Binder mutations against a Streptomyces pentapeptide repeat-containing protein

The target is a pentapeptide repeat-containing protein from Streptomyces.

Target sequence: MDNQLPWLTSRASDVQTALQVLGRRLESSDEQALYLSRVDLRRAHLPIARLADANLRYTNFSRAWMVNVNLERSQLVDADLREARLERARMADADLRGAHLQGADLRQAVLRGADLRGANLSDARLDEADLEGVRTDGSTVWPDGHRPA

Starting minibinder sequence: SFEKILLGLSVVSLAFSEYLSDEEYDEYLKEARKFYEKLMRMNREGASIEELLREFERWFERMMRRFRRSLGSEEARRLLYKPYRRMERAAR

Modelled complex:
Amino acid sequence: MDNQLPWLTSRASDVQTALQVLGRRLESSDEQALYLSRVDLRRAHLPIARLADANLRYTNFSRAWMVNVNLERSQLVDADLREARLERARMADADLRGAHLQGADLRQAVLRGADLRGANLSDARLDEADLEGVRTDGSTVWPDGHRPA
Amino acid sequence: SFEKILLGLSVVSLAFSEYLSDEEYDEYLKEARKFYEKLMRMNREGASIEELLREFERWFERMMRRFRRSLGSEEARRLLYKPYRRMERAAR
């Protein structure tokens, strides 16, 4: 009731949720999958975060710093990853259907087996990314100069 | 462990994002990225967990001082120290 933050009005409750979830991870060796769906984490600083198997559907990671993040087998359906820094991110077998990846930096990222149907990768950086076995369809959008898979 | 130190940087940074203006958070993120790279380098060069924690403490105190005007309430300052202390305990 008195949780008003004059400079962060639209984001405050989402940030508090993420603080609770990630804070608990600090205090234990618990590897339980995290639930952070529909959370606004724009411009978050999350390098190396262990988000494997997490439910991140519809979550806003635009412009987040996520270098070396572990997103293996995570659910990222319709997540907003525009302009995110995902260099060397581990995203094997991630569900990226409908994900917004425009302008994302995915250099050296591991996307092996990921589901990219409907994903938008226009302007993304994919140098040295591992795309073996990715699933795509006619709605997958690739950056200029890449062949559709 | 080193992994806990890096997760701690993420949690601390998320806490700062709650209290800083957009412009201040942009400045903060530049510093956090530099500090991330420093931690990575120190770890590659064999720094101990205690050395990394001392460096984190110095960096954290610098950020608290740099944004002191925006972190004016005692409650805001306490809430920022909470994730830092959680990281410190967990890393040991």

All structures and outcomes here are computed predictions, and none has been measured in an experiment.

1. What happens when binder arginine 86 is changed to glutamate? Result: The modelled interaction gets weaker. Arg86, in helix 4, forms a salt bridge with target Glu27 and a hydrogen bond to the backbone of target Gly23. The mutant cannot be placed reliably, but an acid facing Glu27 would plausibly turn attraction into repulsion. The starting sequence remains the working design.

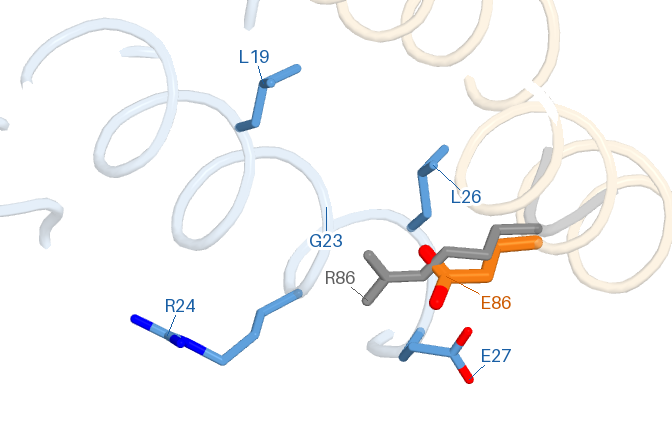
Arginine 86 to glutamate near target Gly23 and Glu27, with the old side chain gray, the new one orange and target residues blue. The close-ups each come from a single predicted structure, whose polar contacts are dashed; the text goes by what most predictions agree on, which may be fewer bonds.

2. How does changing binder leucine 9 to isoleucine affect the design? Result: The mutation is predicted to be neutral. Both isomers rest against target His45 from helix 1, so the position of the branch seems unimportant. Leu9 stays.

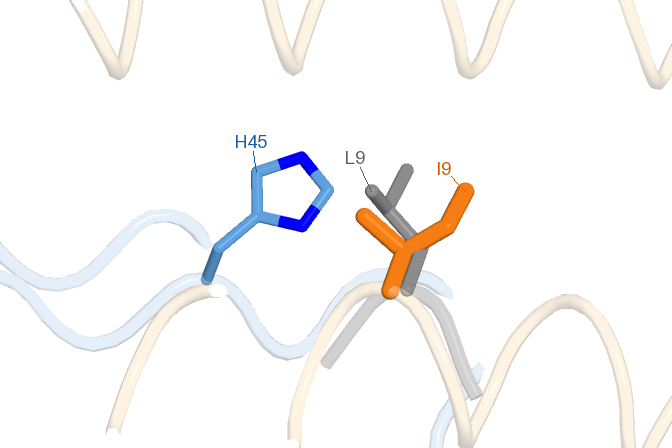
Leucine 9 to isoleucine, beside target His45.

3. What follows from mutating binder glutamate 37 to methionine? Result: The modelled interaction is essentially unchanged. Glu37, in helix 2, only grazes target Trp65, and methionine finds no lasting contact, although binder Tyr36 now meets that tryptophan. The mutation is not kept.

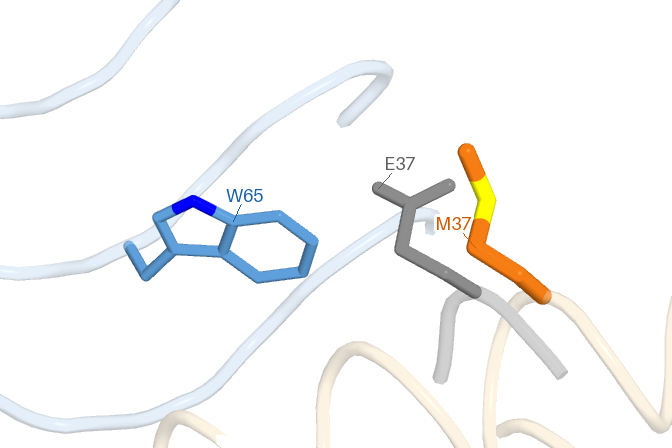
Glutamate 37 to methionine, with target Trp65.

4. What is the effect of changing binder lysine 4 to tyrosine? Result: It is predicted to be damaging. From helix 1, Lys4 hydrogen-bonds to the backbone of target Arg25, Leu26 and Ser28, where a target helix ends. The mutant's placement is uncertain, but tyrosine probably cannot engage these carbonyls as an ammonium group does. Lys4 is retained.

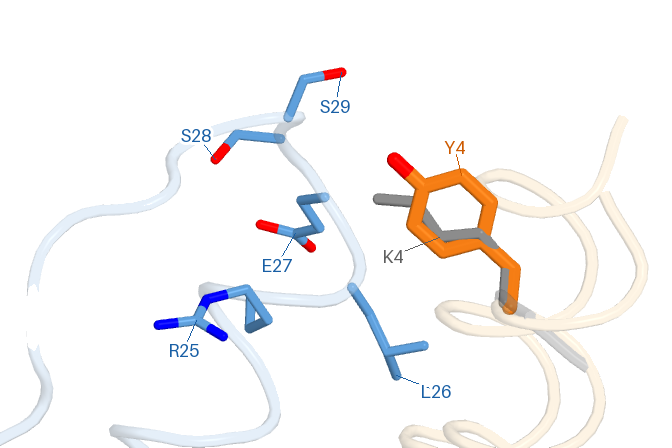
Lysine 4 to tyrosine, overlaid on the earlier pose near target Arg25, Leu26 and Ser28.

5. How does a binder mutant combining leucine 6 to methionine and leucine 14 to alanine fare? Result: The modelled interaction weakens, and no dependable arrangement emerges. In the working design, Leu6 touches target Ile48, while Leu14 sits among target Val15, Ala18, Leu19 and Leu41. Alanine would leave that hydrophobic patch poorly filled, though the effects of the two helix 1 mutations cannot be separated. Both are dropped.

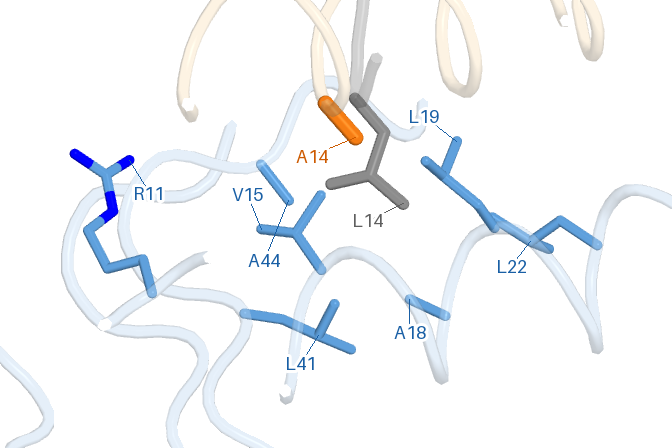
Leucine 14 to alanine, among target Val15, Ala18, Leu19 and Leu41.

6. What about binder glutamate 18 to leucine together with aspartate 22 to glutamate? Result: The pair is predicted to be beneficial. Glu18, in helix 1, hydrogen-bonds to target Gln16, whereas leucine lies against target Ala12, Val15 and Gln16. In helix 2, Glu22 keeps the salt bridge that aspartate makes with target Arg43 but loses a backbone hydrogen bond. Wider nonpolar contact may explain the gain, although neither mutation is tested alone and other contacts rearrange. This mutant becomes the working design.

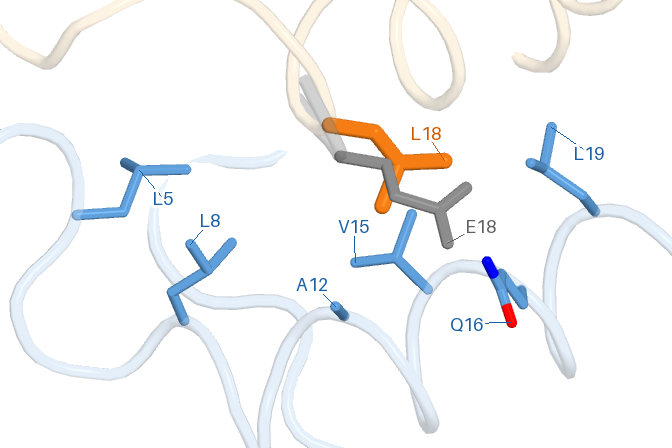
Glutamate 18 to leucine, near target Ala12, Val15 and Gln16.

7. What does changing binder serine 13 to leucine do? Result: The modelled interaction gets much weaker. Ser13, in helix 1, lies against target His45, and the mutant has no trustworthy docked position. There is probably too little room for leucine, and Ser13 stays.

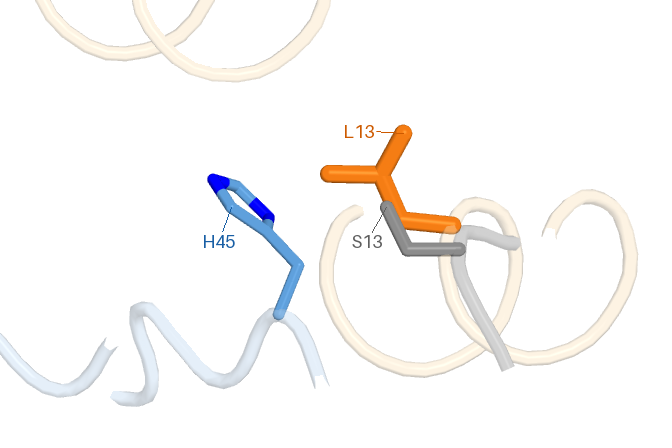
Serine 13 to leucine, overlaid on the earlier pose beside target His45.

8. How does the design respond to changing binder tyrosine 25 to serine? Result: The modelled interaction gets stronger. Tyr25, in helix 2, leans on target Arg43 and hydrogen-bonds to its backbone; serine instead touches and hydrogen-bonds to target His45. The binder shifts, its Ser10 and Ser13 gaining hydrogen bonds to target Pro47 and His45, respectively. Removing the ring may let it settle better against this loop. Ser25 joins the working design.

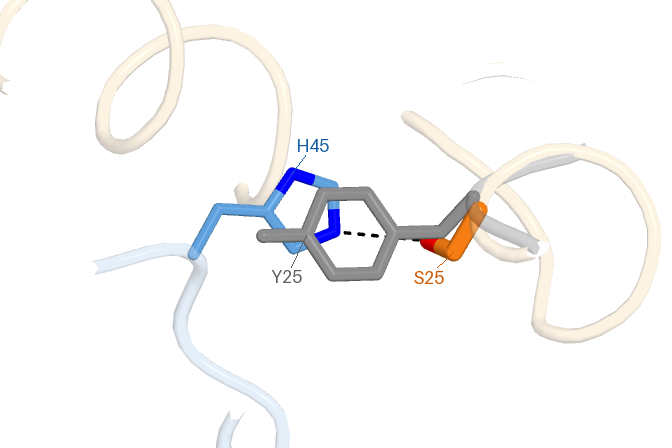
Tyrosine 25 to serine beside target His45, with the old binder overlaid on the new pose.

9. What comes of mutating binder serine 17 to leucine? Result: This is predicted to be strongly deleterious. Ser17, in helix 1, fits against target Ala44 and His45. The mutant cannot be positioned with confidence, and crowding of that loop is a likely cause. Serine is kept.

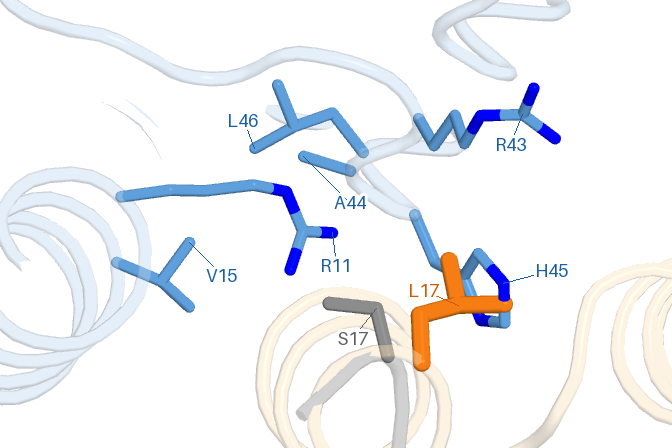
Serine 17 to leucine, overlaid on the earlier pose near target Ala44 and His45.

10. What happens on changing binder serine 25 to asparagine? Result: A much weaker interaction is predicted, with no reliable binding geometry. Asparagine is also polar, but may be unable to reproduce serine's hydrogen bond to target His45. Size alone is an incomplete explanation, since the earlier pose accommodates tyrosine. Ser25 remains.

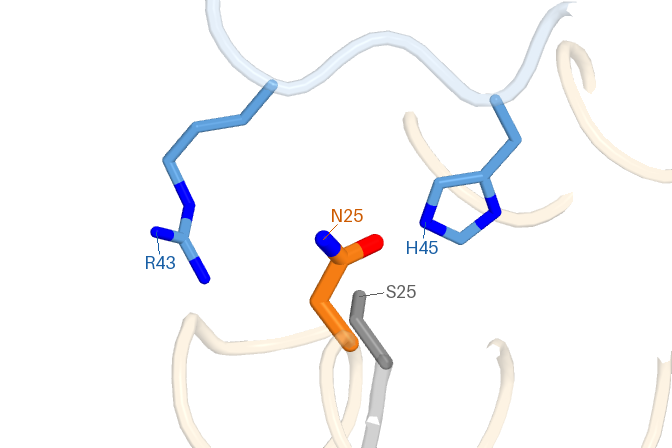
Serine 25 to asparagine, with target Arg43 and His45.

11. What does binder arginine 86 to glutamate do in the present working design? Result: It is predicted to be severely damaging. The salt bridge to target Glu27 and the hydrogen bond to target Gly23 disappear, and the new carboxylate lies close to Glu27. This supports charge repulsion as part of the explanation. Arg86 is retained.

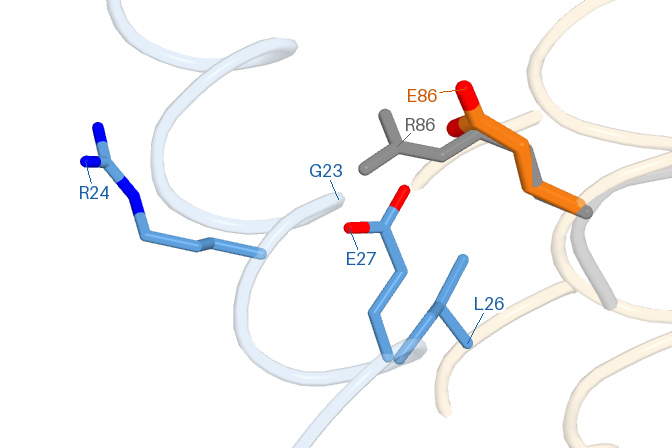
Arginine 86 to glutamate, near target Gly23, Leu26 and Glu27.

12. How does changing binder lysine 82 to arginine turn out? Result: The mutation is predicted to be tolerated, without benefit. Neither side chain keeps in touch with the target from this helix 4 position. Elsewhere, binder Glu22 switches its salt bridge from target Arg43 to Arg63. The working design is unchanged.

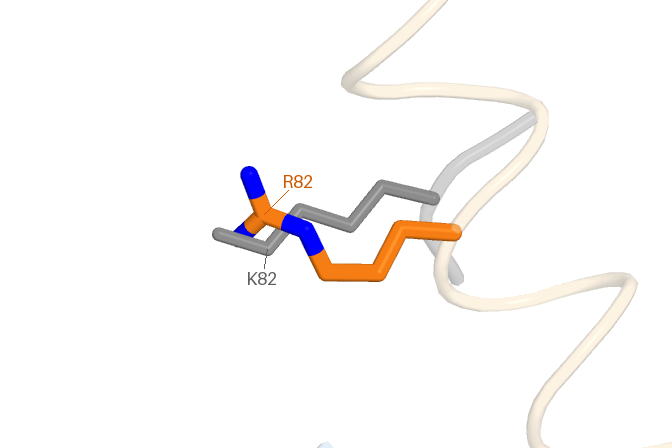
Lysine 82 to arginine, with no target residue near enough to be drawn.

13. What is the outcome of changing binder glutamate 3 to glutamine? Result: The modelled interaction holds about level. Glu3, in helix 1, forms a salt bridge with target Arg50, and glutamine substitutes a hydrogen bond, suggesting that a polar partner suffices. Binder Glu22 also loses its bridge to target Arg43. Glu3 stays.

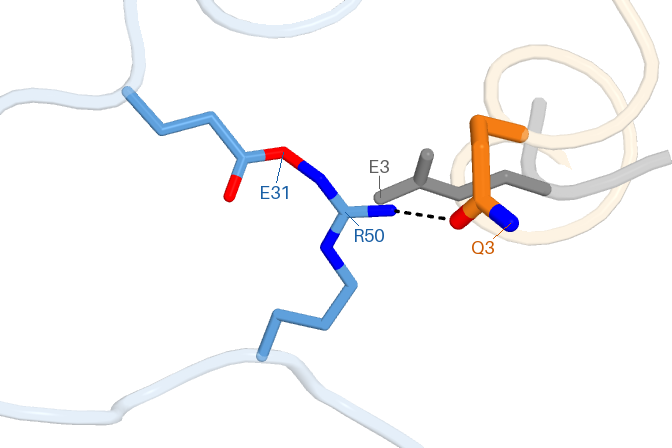
Glutamate 3 to glutamine, with target Glu31 and Arg50.

14. What follows when binder leucine 18 is changed to valine? Result: The modelled interaction weakens sharply. In the working design, leucine spans target Ala12 and Val15, while valine reaches only Val15. Reach therefore seems to matter as well as hydrophobicity. Leu18 is kept.

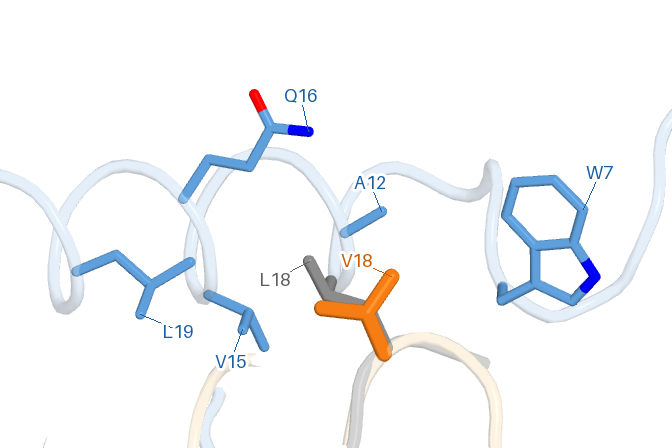
Leucine 18 to valine, near target Ala12 and Val15.

15. How does binder lysine 4 to valine fare? Result: It is predicted to be deleterious. The hydrogen bonds to the backbone of target Arg25, Leu26 and Ser28 vanish, and valine merely brushes Leu26. As with tyrosine, the missing feature is probably the flexible, positively charged tip. Lys4 remains.

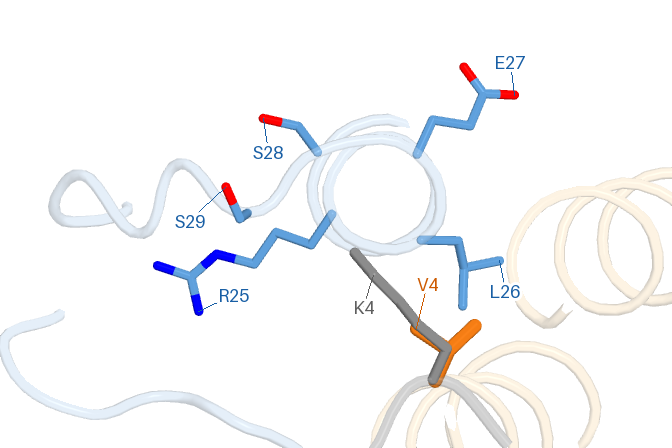
Lysine 4 to valine, near target Arg25, Leu26 and Ser28.

16. What does binder leucine 9 to isoleucine do now that the pose has shifted? Result: The predicted effect is neutral. Position 9 now meets target Ile48 instead of His45, and either isomer supplies that nonpolar contact. Nearby contacts are gained and lost with little net effect. Leu9 stays.

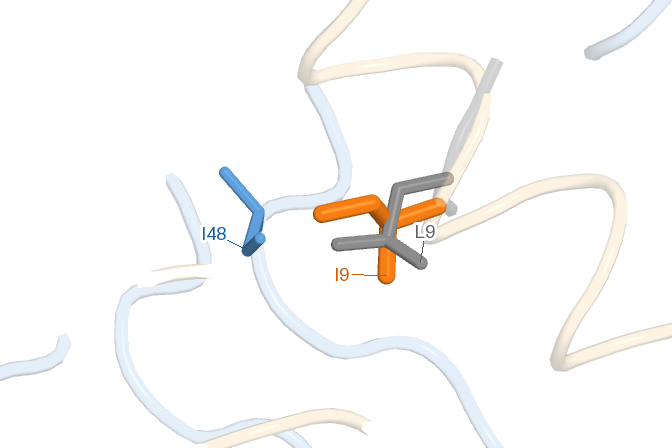
Leucine 9 to isoleucine, beside target Ile48.

17. What is the effect of mutating binder arginine 33 to glutamate? Result: The mutation is predicted to be advantageous. Arg33, in helix 2, lies near the like charge of target Arg88. Glutamate makes only glancing contact with target Val67 and Arg85, so relief of repulsion is a likelier explanation than new packing. Glu33 enters the working design.

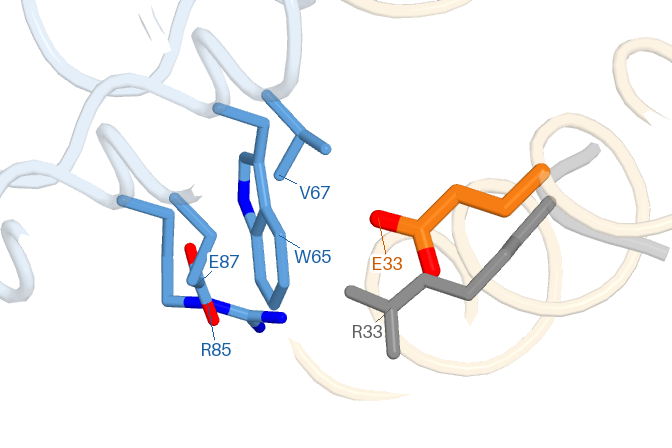
Arginine 33 to glutamate, near target Trp65, Val67 and Arg85.

18. What happens when binder leucine 29 is changed to glutamine? Result: The modelled interaction gets much stronger. Both side chains rest on target Trp65 from helix 2, but glutamine adds a hydrogen bond to target Arg85. Binder Tyr28 also gains contact with Trp65, and binder Ser17 a hydrogen bond to the backbone of target His45. An amide seems well suited to a surface that is both aromatic and charged. Gln29 is adopted.

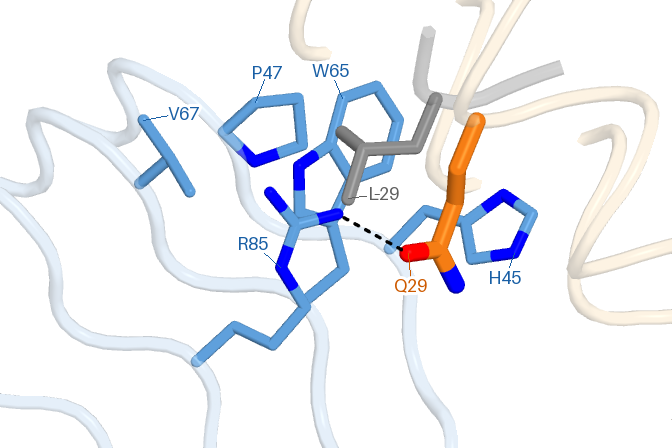
Leucine 29 to glutamine, near target Trp65 and Arg85.

The best design overall carries glutamate 18 to leucine, aspartate 22 to glutamate, tyrosine 25 to serine, leucine 29 to glutamine and arginine 33 to glutamate. Its interface is confidently modelled, and its predicted interaction is much stronger than that of the starting design.

Final sequence: SFEKILLGLSVVSLAFSLYLSEEESDEYQKEAEKFYEKLMRMNREGASIEELLREFERWFERMMRRFRRSLGSEEARRLLYKPYRRMERAAR

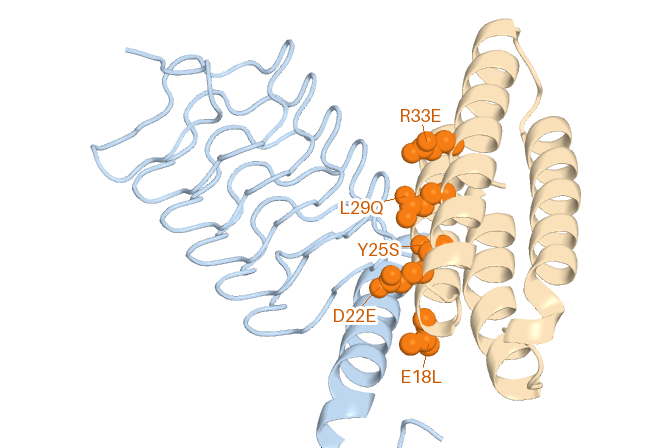
The whole final complex, with the target pale blue, the binder pale orange and side chains that differ from the start as orange spheres.

The predictions favor a binder whose helix 1 lays nonpolar side chains (Leu7, Val11, Leu14, Ala15 and Leu18) along the target helix from Ala12 to Leu26, with leucine's reach at position 18. Near the end of that target helix they favor two positive binder residues: Lys4 for the exposed backbone and Arg86 for target Glu27.

Around target His45, they favor serine at binder positions 13, 17 and 25. Facing target Trp65 and the nearby arginines, they favor polar or acidic side chains that can also pack: binder Gln29 and Glu33, both of which engage target Trp65 and Arg85 in the final model. Binder Glu22 pairs with target Arg43 and Arg63, though its own contribution is not isolated. Binder positions 3, 9, 37 and 82 accept the substitutions tried, without gain.

The binder changes the predictions disfavor are leucine at 13 or 17, asparagine at 25, valine at 18, tyrosine or valine at 4, and methionine at 6 combined with alanine at 14. They also argue against placing like charges across the interface, as with arginine at 33 or glutamate at 86.